Nanobody replacements against a Duganella RelE/ParE family toxin

The starting design is a 120-residue nanobody that sits against a helical face of a type II toxin-antitoxin system RelE/ParE family toxin from Duganella. Both the structures and the binding changes described here come from computation, with nothing measured. Residues are numbered sequentially along each chain, without an antibody numbering scheme.

Target: MSNPSGTSAKCTIRWSSPAEAAMRKTLDHIFLQDPFAAAMVKKRLTAALDVISLQPNIGTPARTKSPRRFPIPKTGHVIEYRFAGNQVVITRWARHAQVRKL

Starting nanobody: QVQLQESGGGLVQAGGSLRLSCAASGSTDLIFIMGWYRQAPGKEREFVAGIRWLGDTKYADSVKGRFTISRDNDTVYLQMNSLKPEDTAVYYCAALGASENRRSARRYYWGQGTQVTVSS

A model of the two together, with the target as the first chain:
């Protein structure tokens, strides 16, 4: 049951198996080469998930309105997620797309 | 700085159980792995169990099936079942993470240790 009306309600965050595996592979790779960078990615991911849990509509919807995309600041990565009720499911962990050439 | 505080050690008979706790405080965002090492008299410190901040666990062969590591936020637990006299040691909480002083360096952070004594 979410928080009362007029206060922030936290959604439950879950990870699909593929998204969790991709994220884990990225963090393991970074930690071997630059442990401080890995710690910072961990911190920023945690902050991003906290924001999404409080405001699940914040991510940019796709043309079909799902999944939503949320770039994780200063990490070069984006998460995609679906939101229904009080549950958020992270469906993809990906490198942030480079600027598209037009 | 990261600080680690252990608790839960003591004296127990063989076959018994103990649960160790380790609370991390300070710059805990630097921590990537937490775990336990132990050192018996006259022996080198050896790895017991570790857990990544996302839940992956590893165990030394000598404790698999008897010990379980778990984590709740910045607190790590070691449930030790079916204890044997050879488990007698000082158990140290350890954290592996980034160094505050050197960006590319990994650093271990250590607790002060808690004694576990398993009597026959």
């Amino acid at each position: 049951m979410s928080n009362p009306s007029g206060t922030s309600a936290k959604c439950t965050i879950r990870w699909s198996s593929p998204a969790e595996a991709a994220m884990r592979k990225t963090l393991d790779h970074i930690f071997l080469q630059d442990p401080f960078a890995a710690a910072m990615v961990k911190k920023r991911l945690t902050a991003a998930l906290d924001v999404i849990s409080l405001q699940p509509n914040i991510g940019t919807p796709a043309r079909t309105k799902s999944p939503r995309r949320f770039p994780i600041p200063k990490t070069g990565h984006v998460i995609e997620y679906r939101f229904a009720g009080n549950q958020v499911v992270i469906t993809r962990w990906a490198r942030h797309a480079q600027v598209r050439k037009l | 700085q990261v600080q680690l505080q252990e608790s839960g050690g003591g004296l127990v008979q063989a076959g018994g159980s103990l649960r160790l706790s380790c609370a991390a405080s300070g710059s805990t965002d630097l921590i990537f792995i937490m775990g336990w090492y132990r050192q018996a008299p006259g022996k080198e410190r050896e790895f017991v169990a570790g857990i990544r901040w996302l839940g992956d666990t590893k165990y030394a062969d000598s404790v698999k099936g008897r010990f379980t590591i778990s984590r709740d936020n910045d607190t790590v637990y070691l449930q030790m079942n079916s204890l044997k006299p050879e488990d007698t040691a000082v158990y140290y909480c350890a954290a592996l993470g980034a160094s505050e002083n050197r960006r590319s360096a990994r650093r271990y952070y250590w607790g002060q240790g808690t004694q576990v004594t398993v009597s026959s």

In CDR1, Phe32 rests on the target's Leu27, Phe31 and Ala38, Leu30 on its Phe36 and Asp29 on its Lys43, while the Ile31 backbone hydrogen bonds to its Lys42. In CDR2, Arg52 and Asp56 form salt bridges with the target's Asp28 and Arg24, Trp53 lies against its Leu27 and Lys42, and Leu54 against its Met23 and Arg24. In CDR3, Ala98 and Arg106 meet the target's Pro35, with Arg106 also reaching its Phe31 and Leu32 backbone. Each mutant is made from, and compared with, the best design so far, called the working design.

A98L is predicted to impair binding severely. Ala98 fits against the target's Pro35, and with leucine the nanobody has no reliable placement. There is probably too little room for the larger side chain.

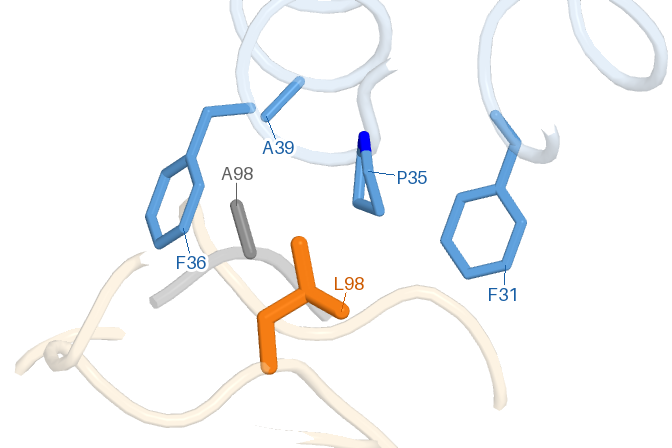
A98L near the target's Phe31, Pro35, Phe36 and Ala39, with the old side chain gray, the new one orange and target residues blue. Each close-up shows one of several predicted models, with close polar atoms joined by dashes; the discussion ignores those that don't recur across predictions.

D56N leaves predicted binding about the same. The salt bridge to the target's Arg24 becomes a hydrogen bond, suggesting that a neutral polar partner serves about as well. Asp56 stays.

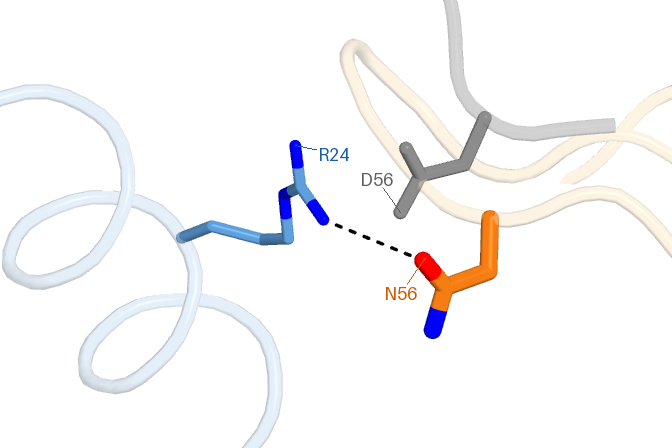
D56N beside the target's Arg24.

F32N+L54I is predicted to impair binding. No dependable complex emerges. Asparagine is a poor chemical match for the hydrophobic patch under Phe32, but isoleucine also changes the shape facing the target's Met23 and Arg24, so either may contribute.

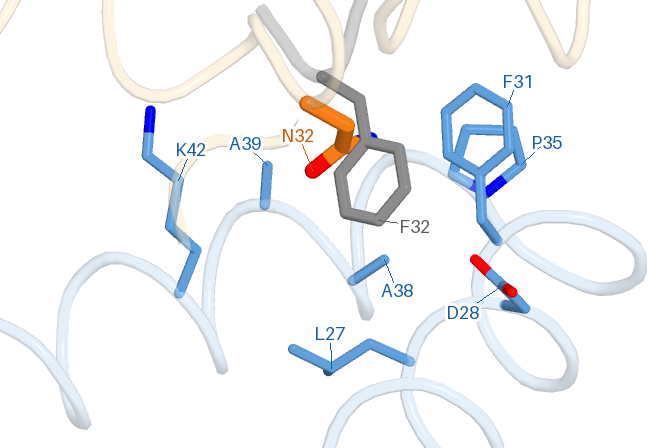
F32N with the target's Leu27, Phe31, Ala38 and their neighbors.

With F32Y+S99A, predicted binding hardly changes. Tyrosine keeps a ring on the target's Leu27 and Phe31 and adds hydrogen bonds to its Asp28 and nearby backbone. Possibly offsetting this, Asp29 leaves the target's Lys43 and Arg52 approaches its like-charged Arg24. Position 99 loses a faint contact with the target's Phe36. Neither replacement is kept.

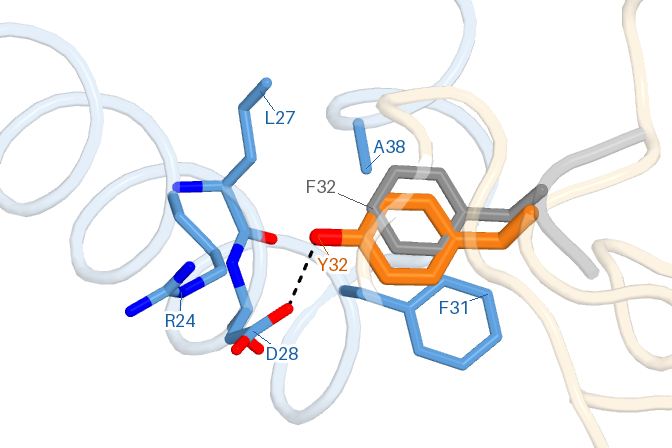
F32Y among the target's Arg24, Leu27, Asp28, Phe31 and Ala38.

L30F+F32W+R52L+R106E is predicted to impair binding greatly. The mutant enlarges two CDR1 side chains, removes the salt bridge to the target's Asp28 and reverses the charge beside its Phe31 and Pro35. Its position on the target is uncertain, and the causes cannot be separated.

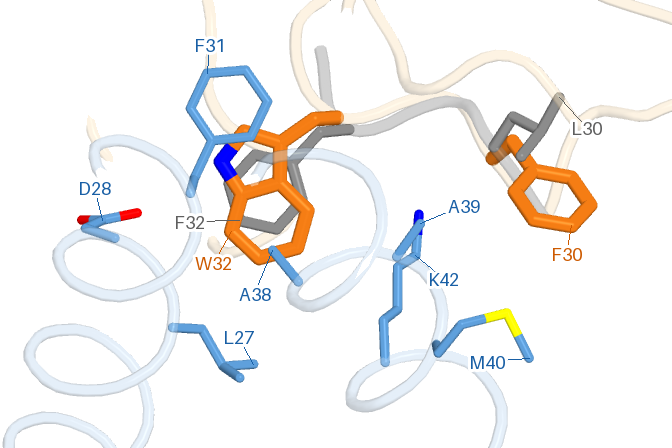
F32W and L30F with target residues including Leu27, Phe31, Ala39 and Met40.

For L30I+I31T+D56R+R106L, the prediction is sharply impaired binding. Again no trustworthy arrangement appears. Arg56 would face the target's positive Arg24, and Leu106 cannot offer a side-chain hydrogen bond to its Leu32 backbone. Both are plausible costs, as are the CDR1 changes.

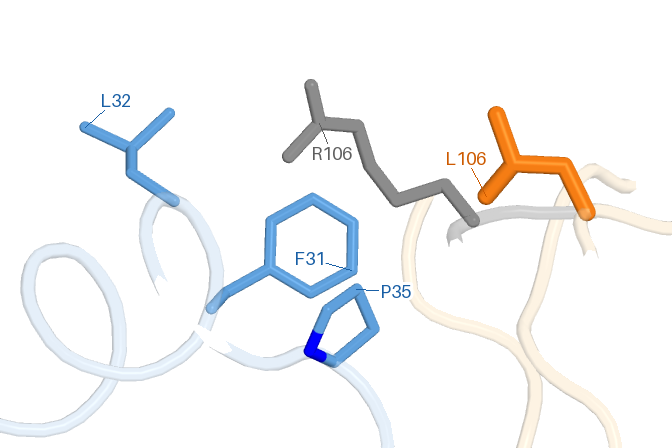
R106L beside the target's Phe31, Leu32 and Pro35.

D29S+G97F has little predicted effect on binding. Ser29 gives up the target's Lys43 and grazes its Lys42, while Phe97, like glycine, only brushes its Phe31. The nanobody shifts, trading the Ile31 hydrogen bond and some packing for new contacts with the target's Asp28 and Lys42. The starting design remains the working design.

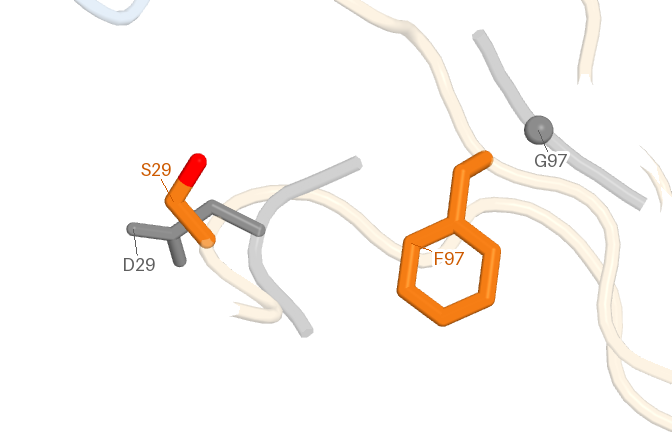
D29S and G97F, with the old binder laid onto the new pose and no target residue near enough to draw.

D29W+R52K is predicted to improve binding greatly. Where aspartate met only the target's Lys43, tryptophan covers its Phe36, Ala39, Met40 and Lys43, and the residue's backbone hydrogen bonds to its Lys42. Lys52 loses the salt bridge to the target's Asp28. Burying more hydrophobic surface is the likelier source of the gain, though neither replacement is tested alone. Both enter the working design.

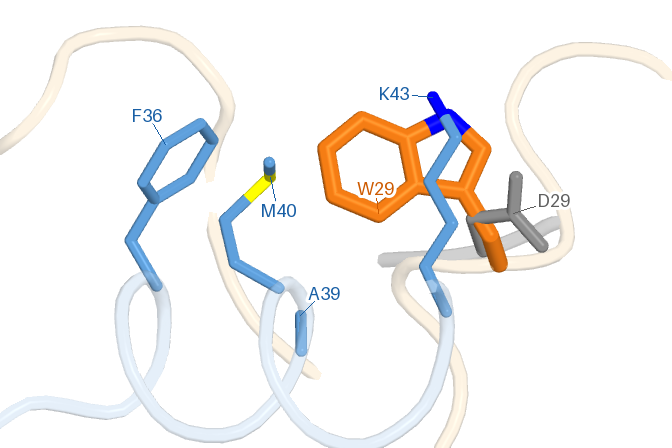
D29W against the target's Phe36, Ala39, Met40 and Lys43.

I33E is predicted to improve binding further. Neither side chain has a lasting contact with the target, so the contacts do not explain the gain. Glu33 is carried forward.

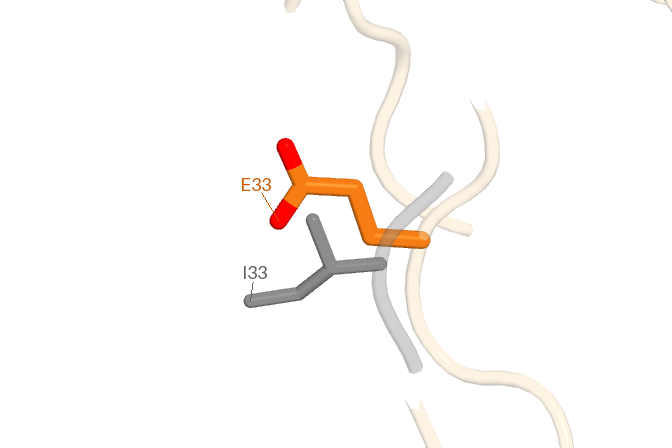
I33E, with no target residue near enough to draw.

L30Y+K52R+L54V+R103H is also predicted to improve binding. Leu30 touched only the target's Phe36, whereas Tyr30 spans its Phe36, Ala39 and Met40, taking over from Trp29, which now lies along its Lys42 and Lys43. Arg52 restores the salt bridge to the target's Asp28, and Val54 meets its Arg24 and Asp28 while leaving its Met23. His103 drops the contacts that arginine had with the target's Phe36. New backbone hydrogen bonds join the nanobody's Thr28 to the target's Lys42, and Trp53 to its Arg24. The gain belongs to the set, and all four replacements join the working design.

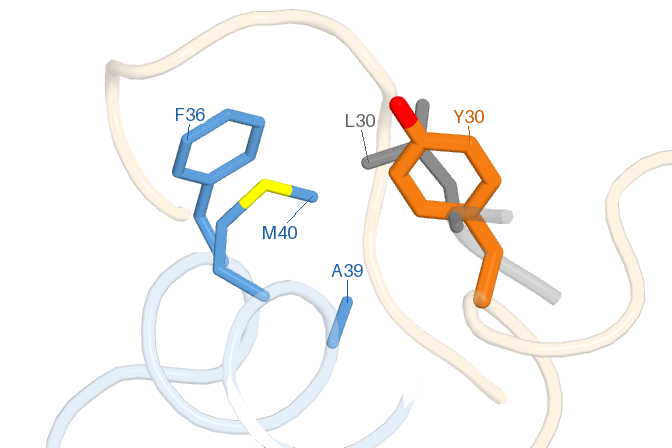
L30Y against the target's Phe36, Ala39 and Met40.

Y30D+F32L is predicted to impair binding heavily. The mutant finds no convincing fit. It puts a charge on the target's hydrophobic Phe36, Ala39 and Met40 and removes the ring that now meets its Phe31, Ala38, Ala39 and Lys42, probably weakening two adjacent anchors at once.

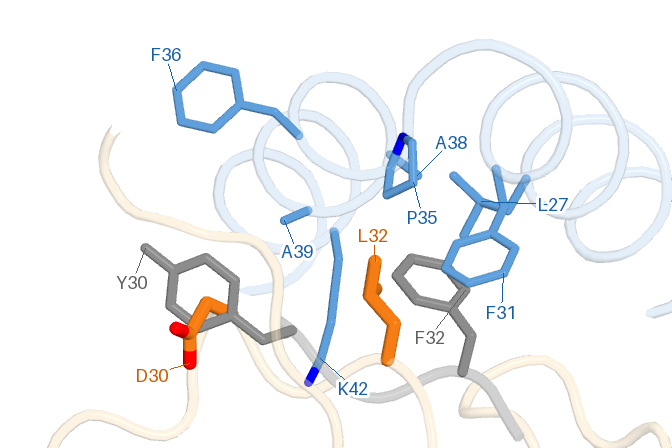
F32L and Y30D with target residues including Phe31, Phe36, Ala38 and Ala39.

F32G alone is predicted to impair binding severely. Glycine keeps only a trace of contact with the target's Phe31. Tyr30 moves toward the target's Leu27 and Phe31, abandoning its Phe36 and Met40, and the Thr28 hydrogen bond disappears. Phe32 thus appears both to fill its own site and to keep the rest of CDR1 in place.

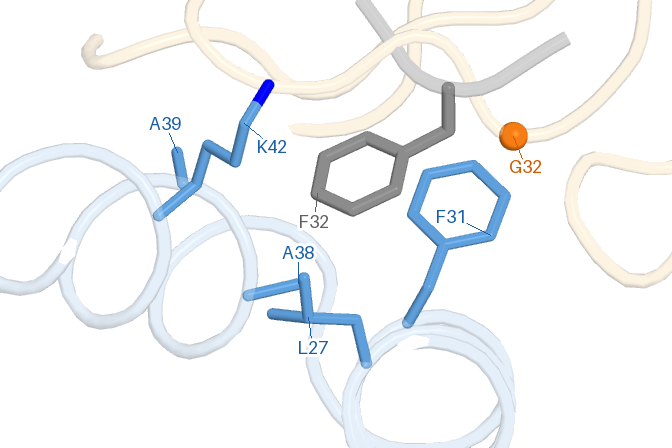
F32G with the target's Leu27, Phe31, Ala38, Ala39 and Lys42.

T28V+G97A is predicted to impair binding markedly. No reliable placement remains, although Thr28 bonds to the target's Lys42 through backbone and Gly97 scarcely meets its Phe31. The contacts offer no clear explanation, and simple crowding at 97 is doubtful because phenylalanine was tolerated there in an earlier background.

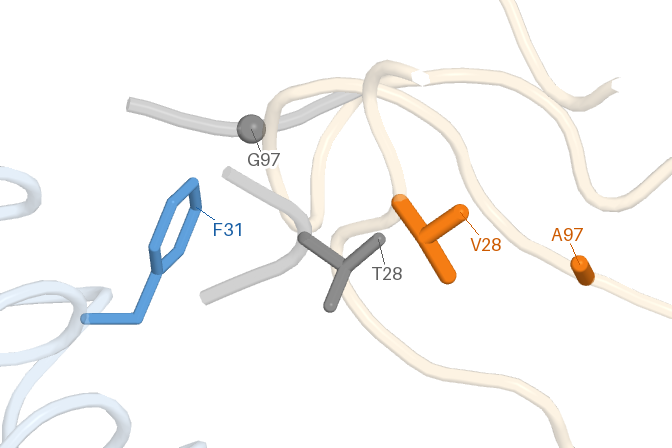
T28V and G97A with the target's Phe31.

With F32L+V54F, binding is predicted to be greatly impaired. Leu32 of the nanobody keeps the target's Phe31, Ala38 and Lys42 but misses its Ala39. Phe54 gains the target's Met23 and Leu27 and loses its Asp28. Trp29 returns to the target's Phe36, Ala39 and Met40 as Tyr30 leaves the latter two. Either replacement could drive this rearrangement.

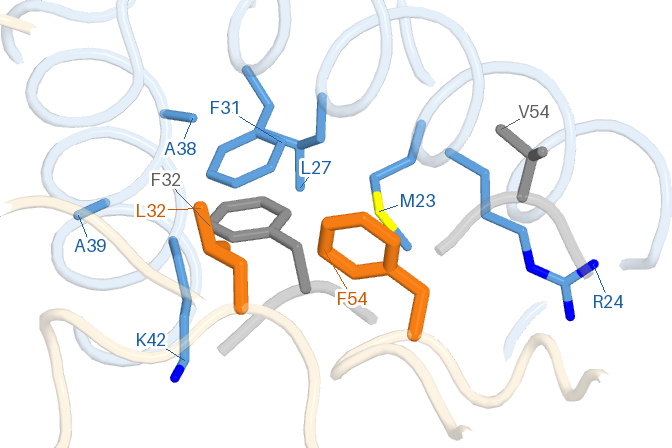
F32L and V54F with target residues including Met23, Arg24, Leu27, Phe31 and Ala38.

W29D+W53F+G97L+R102S is predicted to impair binding strongly. Asp29 holds neither of the target's Lys42 and Lys43, despite its complementary charge. Phe53 keeps the target's Met23, Arg24 and Leu27 but loses its Asp28 and Lys42, along with a hydrogen bond to its Arg24 backbone that phenylalanine's ring cannot donate. Ser102 retains little of arginine's packing on the target's Phe36, and Leu97 adds no real contact. The nanobody shifts, and Tyr30 leaves the target's Phe36 and Ala39.

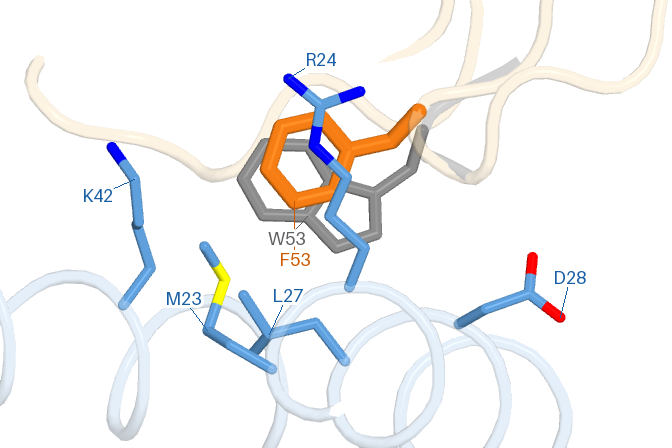
W53F among the target's Met23, Arg24, Leu27, Asp28 and Lys42.

W29L+R106F is predicted to impair binding by a wide margin. Phe106 still covers the target's Phe31 and Pro35, but Leu29 only skims its Lys42. The nanobody shifts again, displacing Tyr30 and breaking the Thr28 hydrogen bond. The same pattern in both mutants lacking Trp29 suggests that its broad ring steadies the loop, though neither isolates it.

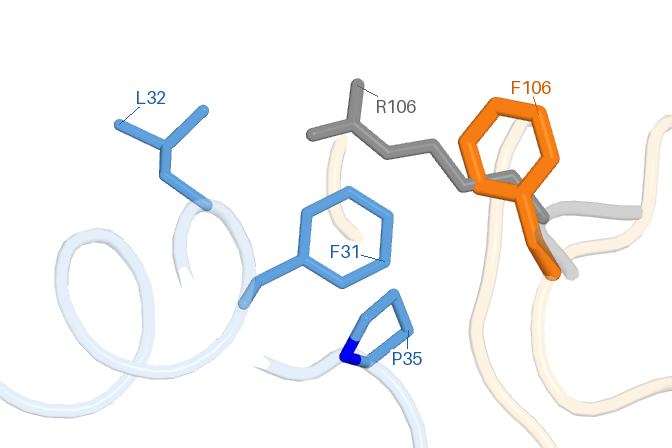
R106F beside the target's Phe31, Leu32 and Pro35.

W29D+Y30I+W53E+R102I is predicted to impair binding drastically. No credible complex forms. Three aromatic contacts go at once, Glu53 would sit near the target's Leu27 and acidic Asp28, and Arg102 no longer lies on its Phe36. Individual costs are unresolved.

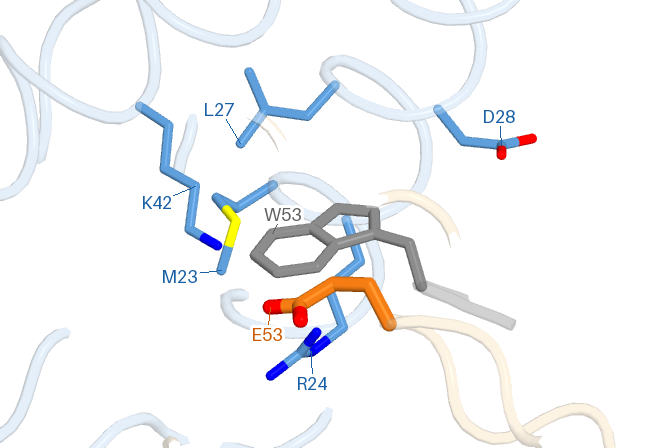
W53E, with the mutant laid onto the earlier design's pose, among the target's Met23, Arg24, Leu27, Asp28 and Lys42.

The best design carries D29W+L30Y+I33E+L54V+R103H, with Arg52 restored. Its interface is modelled with confidence, and it is predicted to bind far better than the start.

Final nanobody: QVQLQESGGGLVQAGGSLRLSCAASGSTWYIFEMGWYRQAPGKEREFVAGIRWVGDTKYADSVKGRFTISRDNDTVYLQMNSLKPEDTAVYYCAALGASENRHSARRYYWGQGTQVTVSS

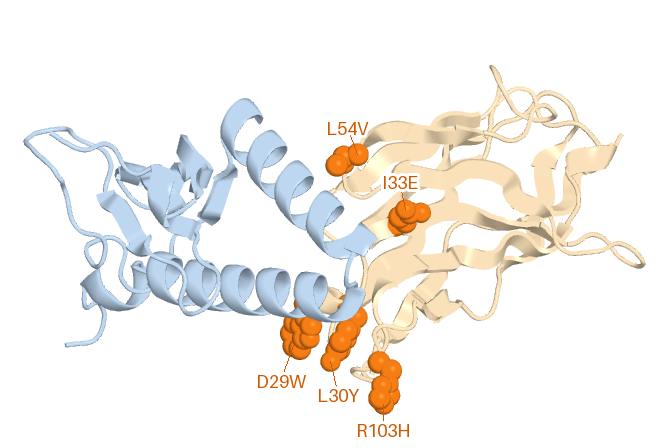
The final complex, with the target pale blue, the nanobody pale orange and side chains that differ from the start as orange spheres.

The predictions favor a binder that covers this helical face with aromatic rings. The best-supported anchor is Phe32, on the target's Phe31, Ala38, Ala39 and Lys42, with tyrosine tolerated there in an early paired mutant. Trp29 lies along the target's Lys42 and Lys43, Tyr30 covers its Phe36, Ala39 and Met40, and Trp53 spans its Met23, Arg24, Leu27, Asp28 and Lys42. Around these, the favored design has Arg52 paired with the target's Asp28, a compact Val54, a small Ala98 against its Pro35, Arg102 and Arg106 packed on its Phe36 and Phe31 respectively, and Glu33 for reasons unknown. Position 56 accepts aspartate or asparagine in the starting design. The predictions argue against enlarging Ala98 or stripping the ring from Phe32 and, on the weaker evidence of combined replacements, against swapping the other aromatic anchors for smaller or acidic side chains.